# Side-chain substitutions in a minibinder against Cas2

Our target was the CRISPR-associated endoribonuclease Cas2 from a Candidatus Lokiarchaeota archaeon.

Target sequence: MNKKGVCVIRFIVIYDIPVEFDPIRKKISDILLSYYLIRLNYSVFFGELTYNKAEEVALKLEKVMKNVPGDVRIIPICKSCHSKVITIKSKFGDGYKVIEDILSM

Starting minibinder, 85 residues: GREAWLAELEQAFEERLAELERVAGGSDNPDVVALIEFFKTVYIAFADLIEDDPDFNDASFQDVMNALQRAFERIKRKIRQILAQ

Nothing here was measured at the bench; every structure and every effect on binding was a model's prediction.

## Asp31 to Glu, Phe38 to Ile, Phe46 to Arg

We begin in the binder's second helix. Asp31 grazed the target's Thr50 and Lys53, Phe38 lay against its Tyr36, Leu37 and Ile38, and Phe46 against its Val98 and Ile99. Changing them to Glu, Ile and Arg was predicted to weaken binding greatly. The model could not place the variant reliably. Removing two aromatic rings and bringing a charge to a hydrophobic patch probably both contributed.

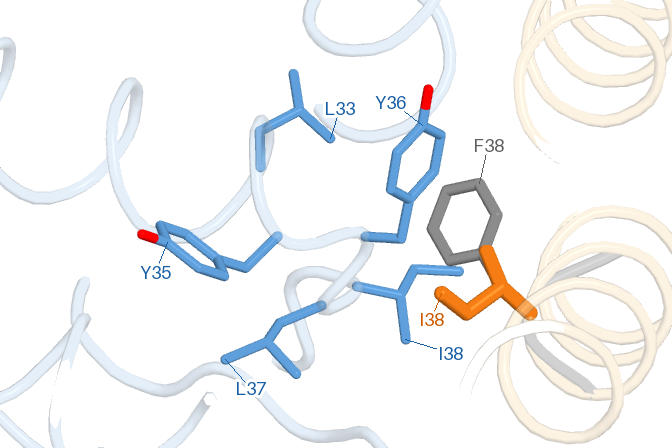
Phe38 to Ile, overlaid on the parent's pose near the target's Tyr36, Leu37 and Ile38, with the old side chain gray, the new one orange and target residues blue. Throughout, dashed lines are the polar contacts of just the one model drawn; a bond that most other predictions lack is treated as absent in the text.

## Pro30 to Ile, Phe38 to Met, Leu49 to Met

In the same helix, Pro30 touched the target's Val6, Cys7 and Thr50, Phe38 sat by its Tyr36, and Leu49 covered its Gly95 and Tyr96. With Ile30, Met38 and Met49, the variant was predicted to engage Cas2 far less strongly than the parent sequence, our best design so far.

The binder shifted. Ile30 moved to the target's Val8, Glu48 and Leu49, Met38 reached its Ile102 and Met105, and Met49 lost its Gly95. The flexible methionines may have held the helix less firmly, though no substitution was isolated.

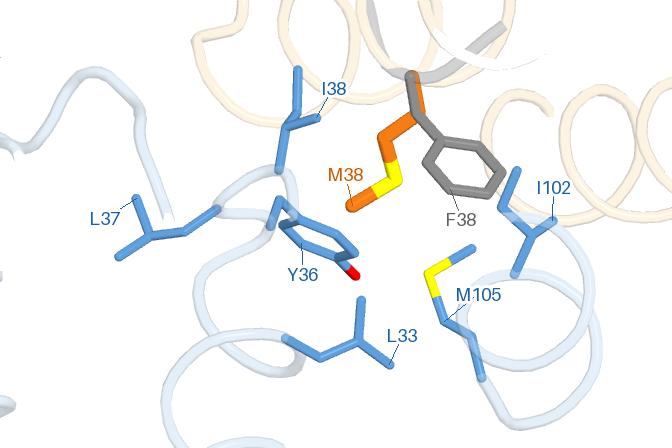
Phe38 to Met near the target's Tyr36, Ile38, Ile102 and Met105, with the old binder overlaid on the new pose.

## Phe46 to Gln, Phe56 to Leu, Asp63 to Lys

Here Phe46, which rested on the target's Val98 and Ile99, became Gln. Loop residue Phe56, brushing the target's Tyr96, became Leu, and Asp63 in the third helix, brushing its Ile99 and Leu103, became Lys. The result was a much looser predicted binder than the parent. No dependable pose emerged, and a polar side chain at binder position 46 was again a suspect.

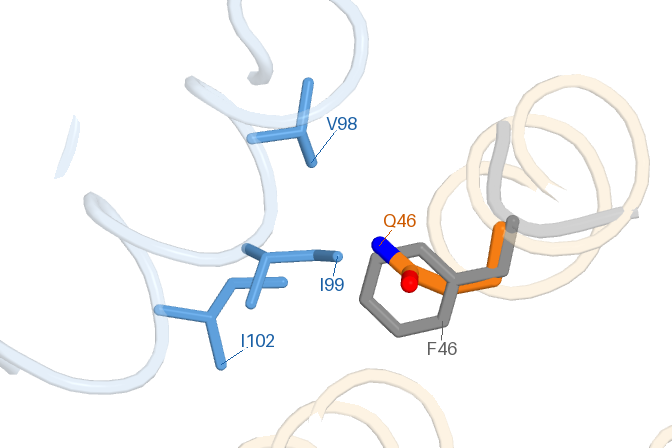
Phe46 to Gln, overlaid on the parent's pose beside the target's Val98, Ile99 and Ile102.

## Glu37 to His, Phe72 to Tyr

The binder's Glu37, in the second helix, pressed against the target's Glu48, acid against acid. Phe72, in the third, had no lasting contact with Cas2. Think of His37 and Tyr72 together as a predicted upgrade to binding; this became the parent sequence.

His37 lay against the target's Phe46 and Glu48, while Tyr72 stayed out of contact. Trading a repulsive charge for a ring that fitted this strand surface was the likeliest explanation.

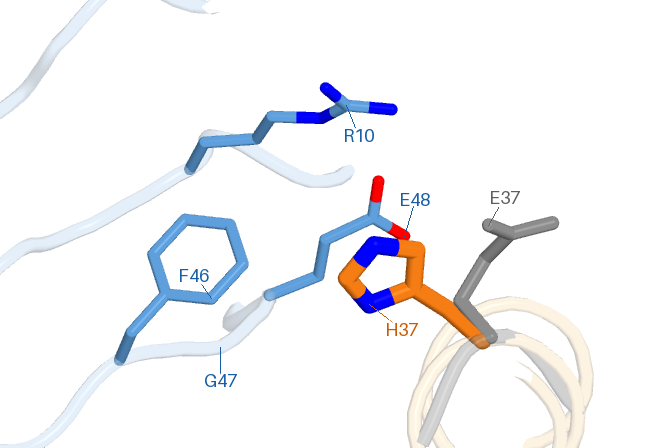
Glu37 to His beside the target's Arg10, Phe46 and Glu48.

## Arg74 to Lys, Ile75 to Tyr

In the third helix, Arg74 hydrogen-bonded to the backbone of the target's Met105, and Ile75 leaned on its Tyr36. Substituting Lys and Tyr, respectively, sharply weakened predicted binding. There was no trustworthy pose to inspect. The tyrosine may have been too bulky, but this pair alone could not separate the effects.

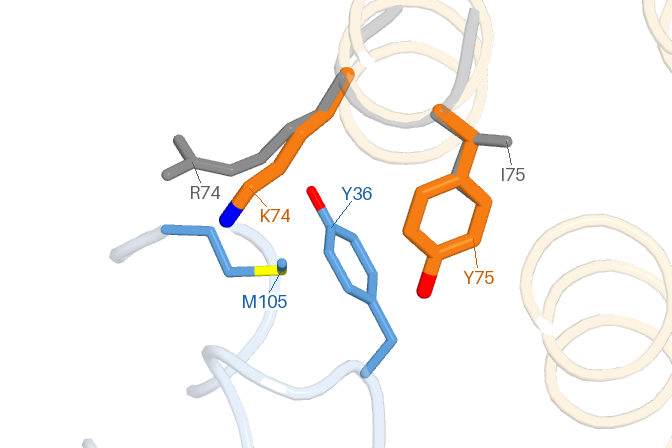
Arg74 to Lys and Ile75 to Tyr, overlaid on the parent's pose near the target's Tyr36 and Met105.

## Phe38 to Trp, Asp48 to Glu

Back in the second helix, Phe38 still met the target's Tyr36, Leu37 and Ile38, while Asp48 now only skimmed its Lys89. The variant with Trp38 and Glu48 engaged Cas2 less strongly than the parent in the prediction.

The longer acid formed a salt bridge with the target's Lys89. Trp38 kept the target's Tyr36 but exchanged Leu37 and Ile38 for Ile102 and Met105. Perhaps the larger ring fitted less well, outweighing the salt bridge.

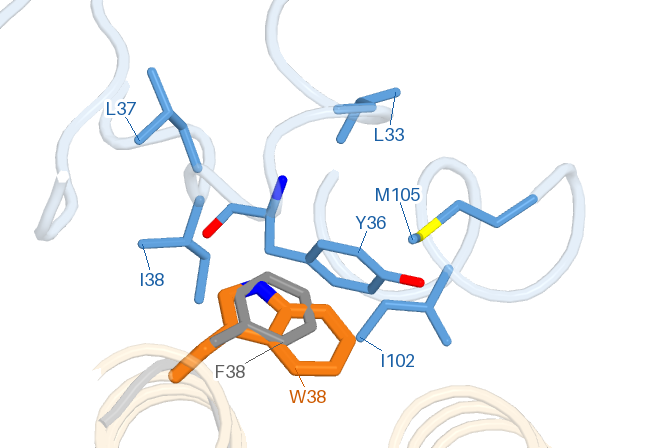
Phe38 to Trp among the target's Tyr36, Leu37, Ile38, Ile102 and Met105.

## Asp53 to Asn, Ile75 to Val

The binder's loop residue Asp53 touched and hydrogen-bonded to the target's Tyr96, while Ile75 rested on its Tyr36. With Asn53 and Val75 we had a tighter predicted binder, and both were carried forward.

Each kept its tyrosine neighbour, although Asn53 lost the hydrogen bond. The binder's Phe38 traded the target's Ile38 for Met105, its Phe46 gained the target's Ile102, and its Leu49 gained the target's Ile99. The smaller valine may have let the helices settle differently, but the credit belonged to the pair.

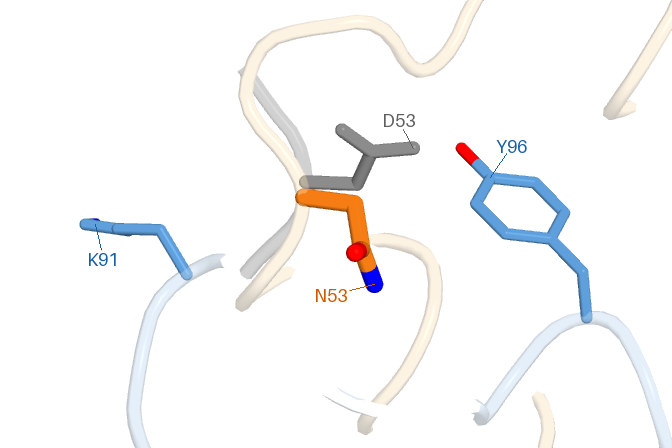
Asp53 to Asn near the target's Lys91 and Tyr96.

## Leu49 to Asp, Phe56 to Tyr, Ser60 to Gly

Leu49 now spanned the target's Gly95, Tyr96 and Ile99. Phe56 lay on that same tyrosine, and Ser60, in the third helix, grazed the same patch. Putting in Asp49, Tyr56 and Gly60 amounted to a severe downgrade in predicted binding. The placement became uncertain. A carboxylate would be costly to bury there, and glycine could have loosened the helix.

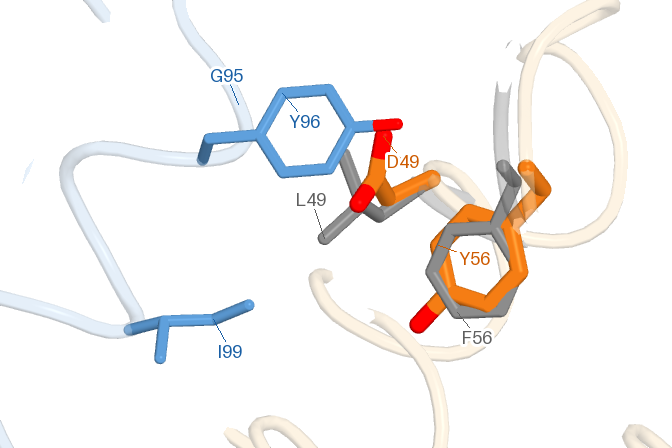
Leu49 to Asp and Phe56 to Tyr, overlaid on the parent's pose by the target's Gly95, Tyr96 and Ile99.

## His37 to Gln, Asp52 to Glu

His37 sat against the target's Phe46 and Glu48, and Asp52, further along the second helix, formed a salt bridge with its Lys89. Changing them to Gln and Glu was predicted to weaken binding substantially.

Gln37 only brushed the target's Glu48, and Glu52 made just glancing contact with its Lys89 and Lys91. Apparently neutrality at position 37 and negative charge at 52 were not enough together; shape and reach mattered too.

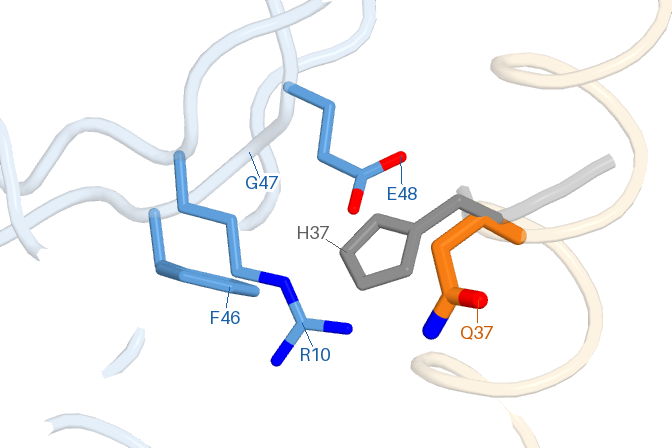
His37 to Gln beside the target's Arg10, Phe46 and Glu48.

## Thr41 to Glu, Pro54 to Asp

Thr41, in the second helix, contacted the target's Ile38, and loop residue Pro54 lightly touched its Lys91. The variant with Glu41 and Asp54 was expected to engage Cas2 far less strongly than the parent. It found no convincing pose. An acid probably suited the nonpolar surface facing position 41 poorly, and losing proline may have relaxed the loop.

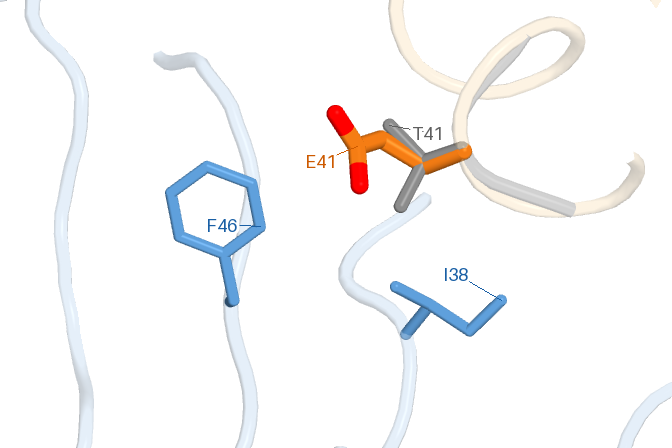
Thr41 to Glu, overlaid on the parent's pose near the target's Ile38 and Phe46.

## Asp55 to Leu, Val64 to Phe

Now consider Asp55, in the loop, which hydrogen-bonded to the target's Tyr96, and Val64, in the third helix, which met its Ile99. With Leu55 and Phe64, the modelled binder was far looser than the parent. Its position was unresolved, but leucine's side chain could not have supplied that hydrogen bond, and phenylalanine may have crowded the target's helix.

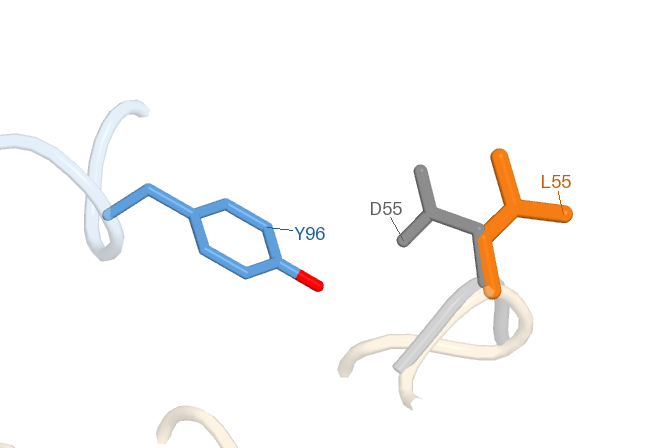
Asp55 to Leu, overlaid on the parent's pose beside the target's Tyr96.

## His37 to Glu, Phe38 to Tyr, Val75 to Ile

His37 faced the target's Phe46 and Glu48, Phe38 its Tyr36 and Met105, and Val75 its Tyr36. Restoring Glu37 and Ile75 while introducing Tyr38 was a major predicted downgrade. The model offered no secure placement. Charge repulsion had presumably returned, and the added hydroxyl may have suited its hydrophobic surroundings badly.

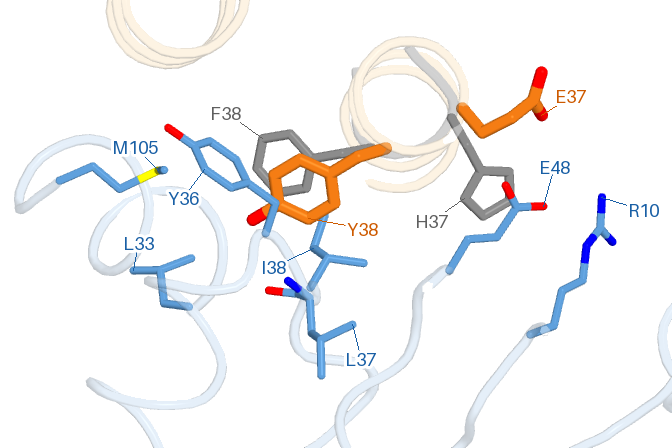
Phe38 to Tyr and His37 to Glu, overlaid on the parent's pose near the target's Tyr36, Glu48 and Met105.

## Asn29 to Asp, Lys40 to Glu, Thr41 to Tyr

Neither the loop's Asn29 nor the second helix's Lys40 held a persistent target contact, while Thr41 touched the target's Ile38. Changing them to Asp, Glu and Tyr strengthened predicted binding, giving us a new parent sequence.

Asp29 formed a salt bridge with the target's Lys3, and Glu40 remained out of contact. Tyr41 lay against the target's Phe46 and hydrogen-bonded to its Glu48. The binder's His37 left that phenylalanine and also bonded to the glutamate. Tyrosine plausibly suited this mixed surface by offering both a ring and a hydrogen-bond donor.

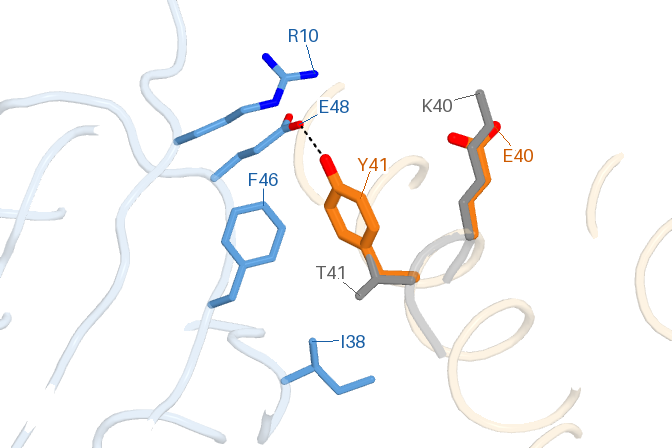
Thr41 to Tyr and Lys40 to Glu near the target's Arg10, Ile38, Phe46 and Glu48.

## Leu49 to Tyr, Phe56 to Leu

Leu49 covered the target's Gly95, Tyr96 and Ile99, and Phe56 met its Tyr96 through packing and a backbone hydrogen bond. The variant with Tyr49 and Leu56 was computed to engage Cas2 much less strongly than the parent. It could not be docked with confidence. Enlarging one side chain and shrinking the other may have spoiled the fit around the target's tyrosine.

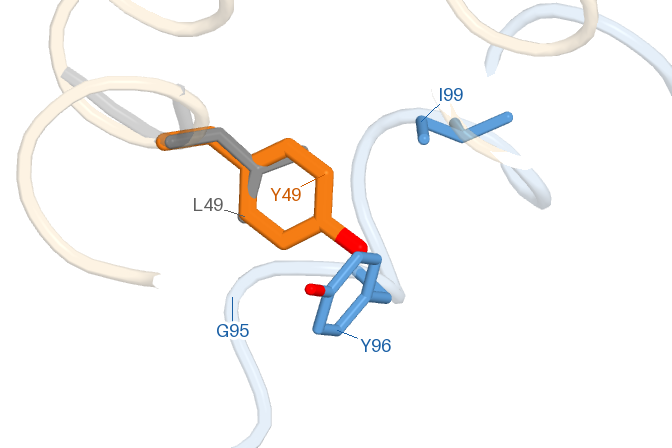
Leu49 to Tyr, overlaid on the parent's pose by the target's Gly95, Tyr96 and Ile99.

## Asp29 to Gln, Leu35 to Tyr, Val64 to Ile

Asp29 paired with the target's Lys3, the second helix's Leu35 rested on its Tyr36, and Val64 touched its Ile99. With Gln29, Tyr35 and Ile64, we had a far looser predicted binder than the parent. No reliable arrangement appeared. The lost charge or the added bulk at either packing site could have been responsible.

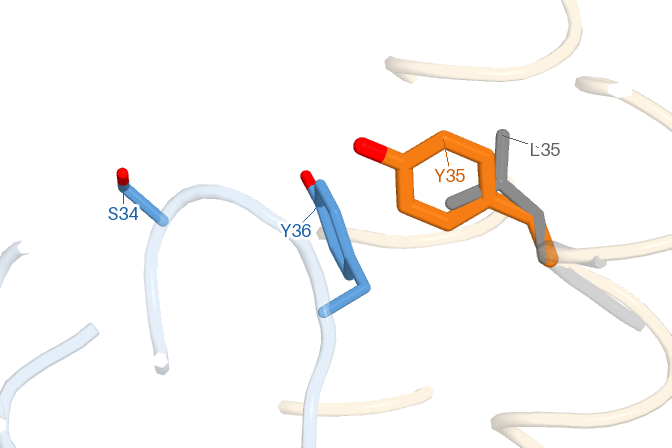
Leu35 to Tyr, overlaid on the parent's pose near the target's Ser34 and Tyr36.

## Asp29 to Gln, Arg74 to Lys

Again Asp29 began in a salt bridge with the target's Lys3, while Arg74 lay against its Met105 and bonded to that residue's backbone. Think of Gln29 with Lys74 as roughly neutral for predicted binding; the parent sequence stayed.

Gln29 lost steady contact, whereas Lys74 preserved arginine's interactions. The salt bridge therefore looked dispensable, which pointed toward Tyr41 for the earlier gain. It also suggested that the losses seen before with these substitutions came from their companions: Tyr75 in one case, Tyr35 or Ile64 in the other.

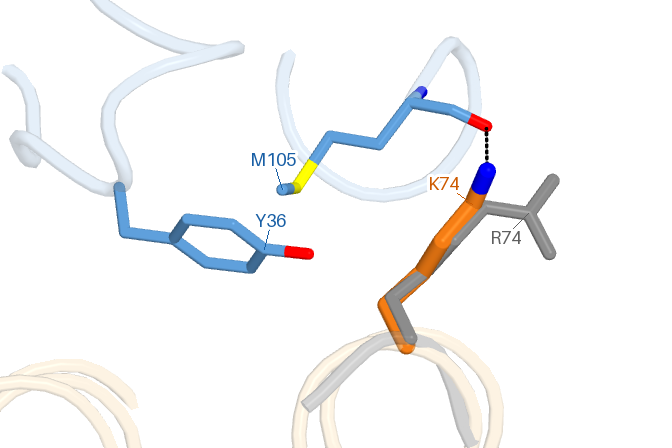
Arg74 to Lys near the target's Tyr36 and Met105.

## What Cas2 asked of a binder

The best design carried Asn29 to Asp, Glu37 to His, Lys40 to Glu, Thr41 to Tyr, Asp53 to Asn, Phe72 to Tyr and Ile75 to Val. It was predicted to bind far better than the start, with a confidently modelled interface.

Final sequence: GREAWLAELEQAFEERLAELERVAGGSDDPDVVALIHFFEYVYIAFADLIEDNPDFNDASFQDVMNALQRAYERVKRKIRQILAQ

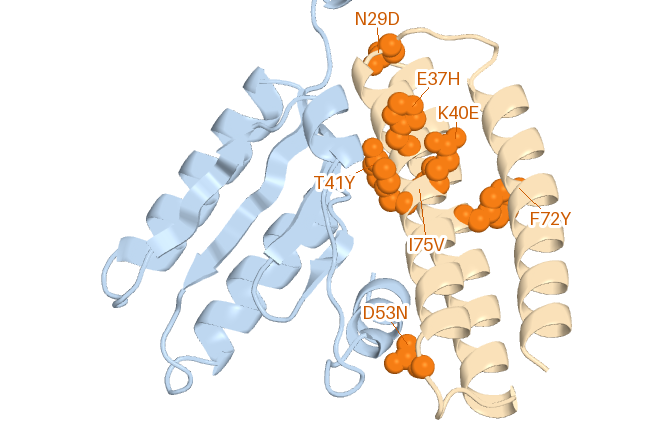
The whole final complex, with the target pale blue, the binder pale orange and side chains that differ from the start as orange spheres.

Every variant combined substitutions, so these preferences remained inferences. The predictions favored hydrophobic side chains of the right size: the binder's Leu35, Phe38 and Val75 around the target's Tyr36, and its Phe46, Leu49, Phe56 and Val64 along the target's Tyr96 and Ile99. Opposite the target's Glu48, they favored rings that could donate hydrogen bonds, His37 and Tyr41. At the edges, they favored keeping the binder's Asp52 by the target's Lys89, Asp55 by its Tyr96, and Arg or Lys at position 74 by its Met105.

They disfavored acids at binder positions 37, 41 and 49, polar residues at 46, and extra bulk at 35, 49, 64 and 75. No variant replacing Phe38 matched its parent, and peripheral salt bridges seemed a poor substitute for a close fit.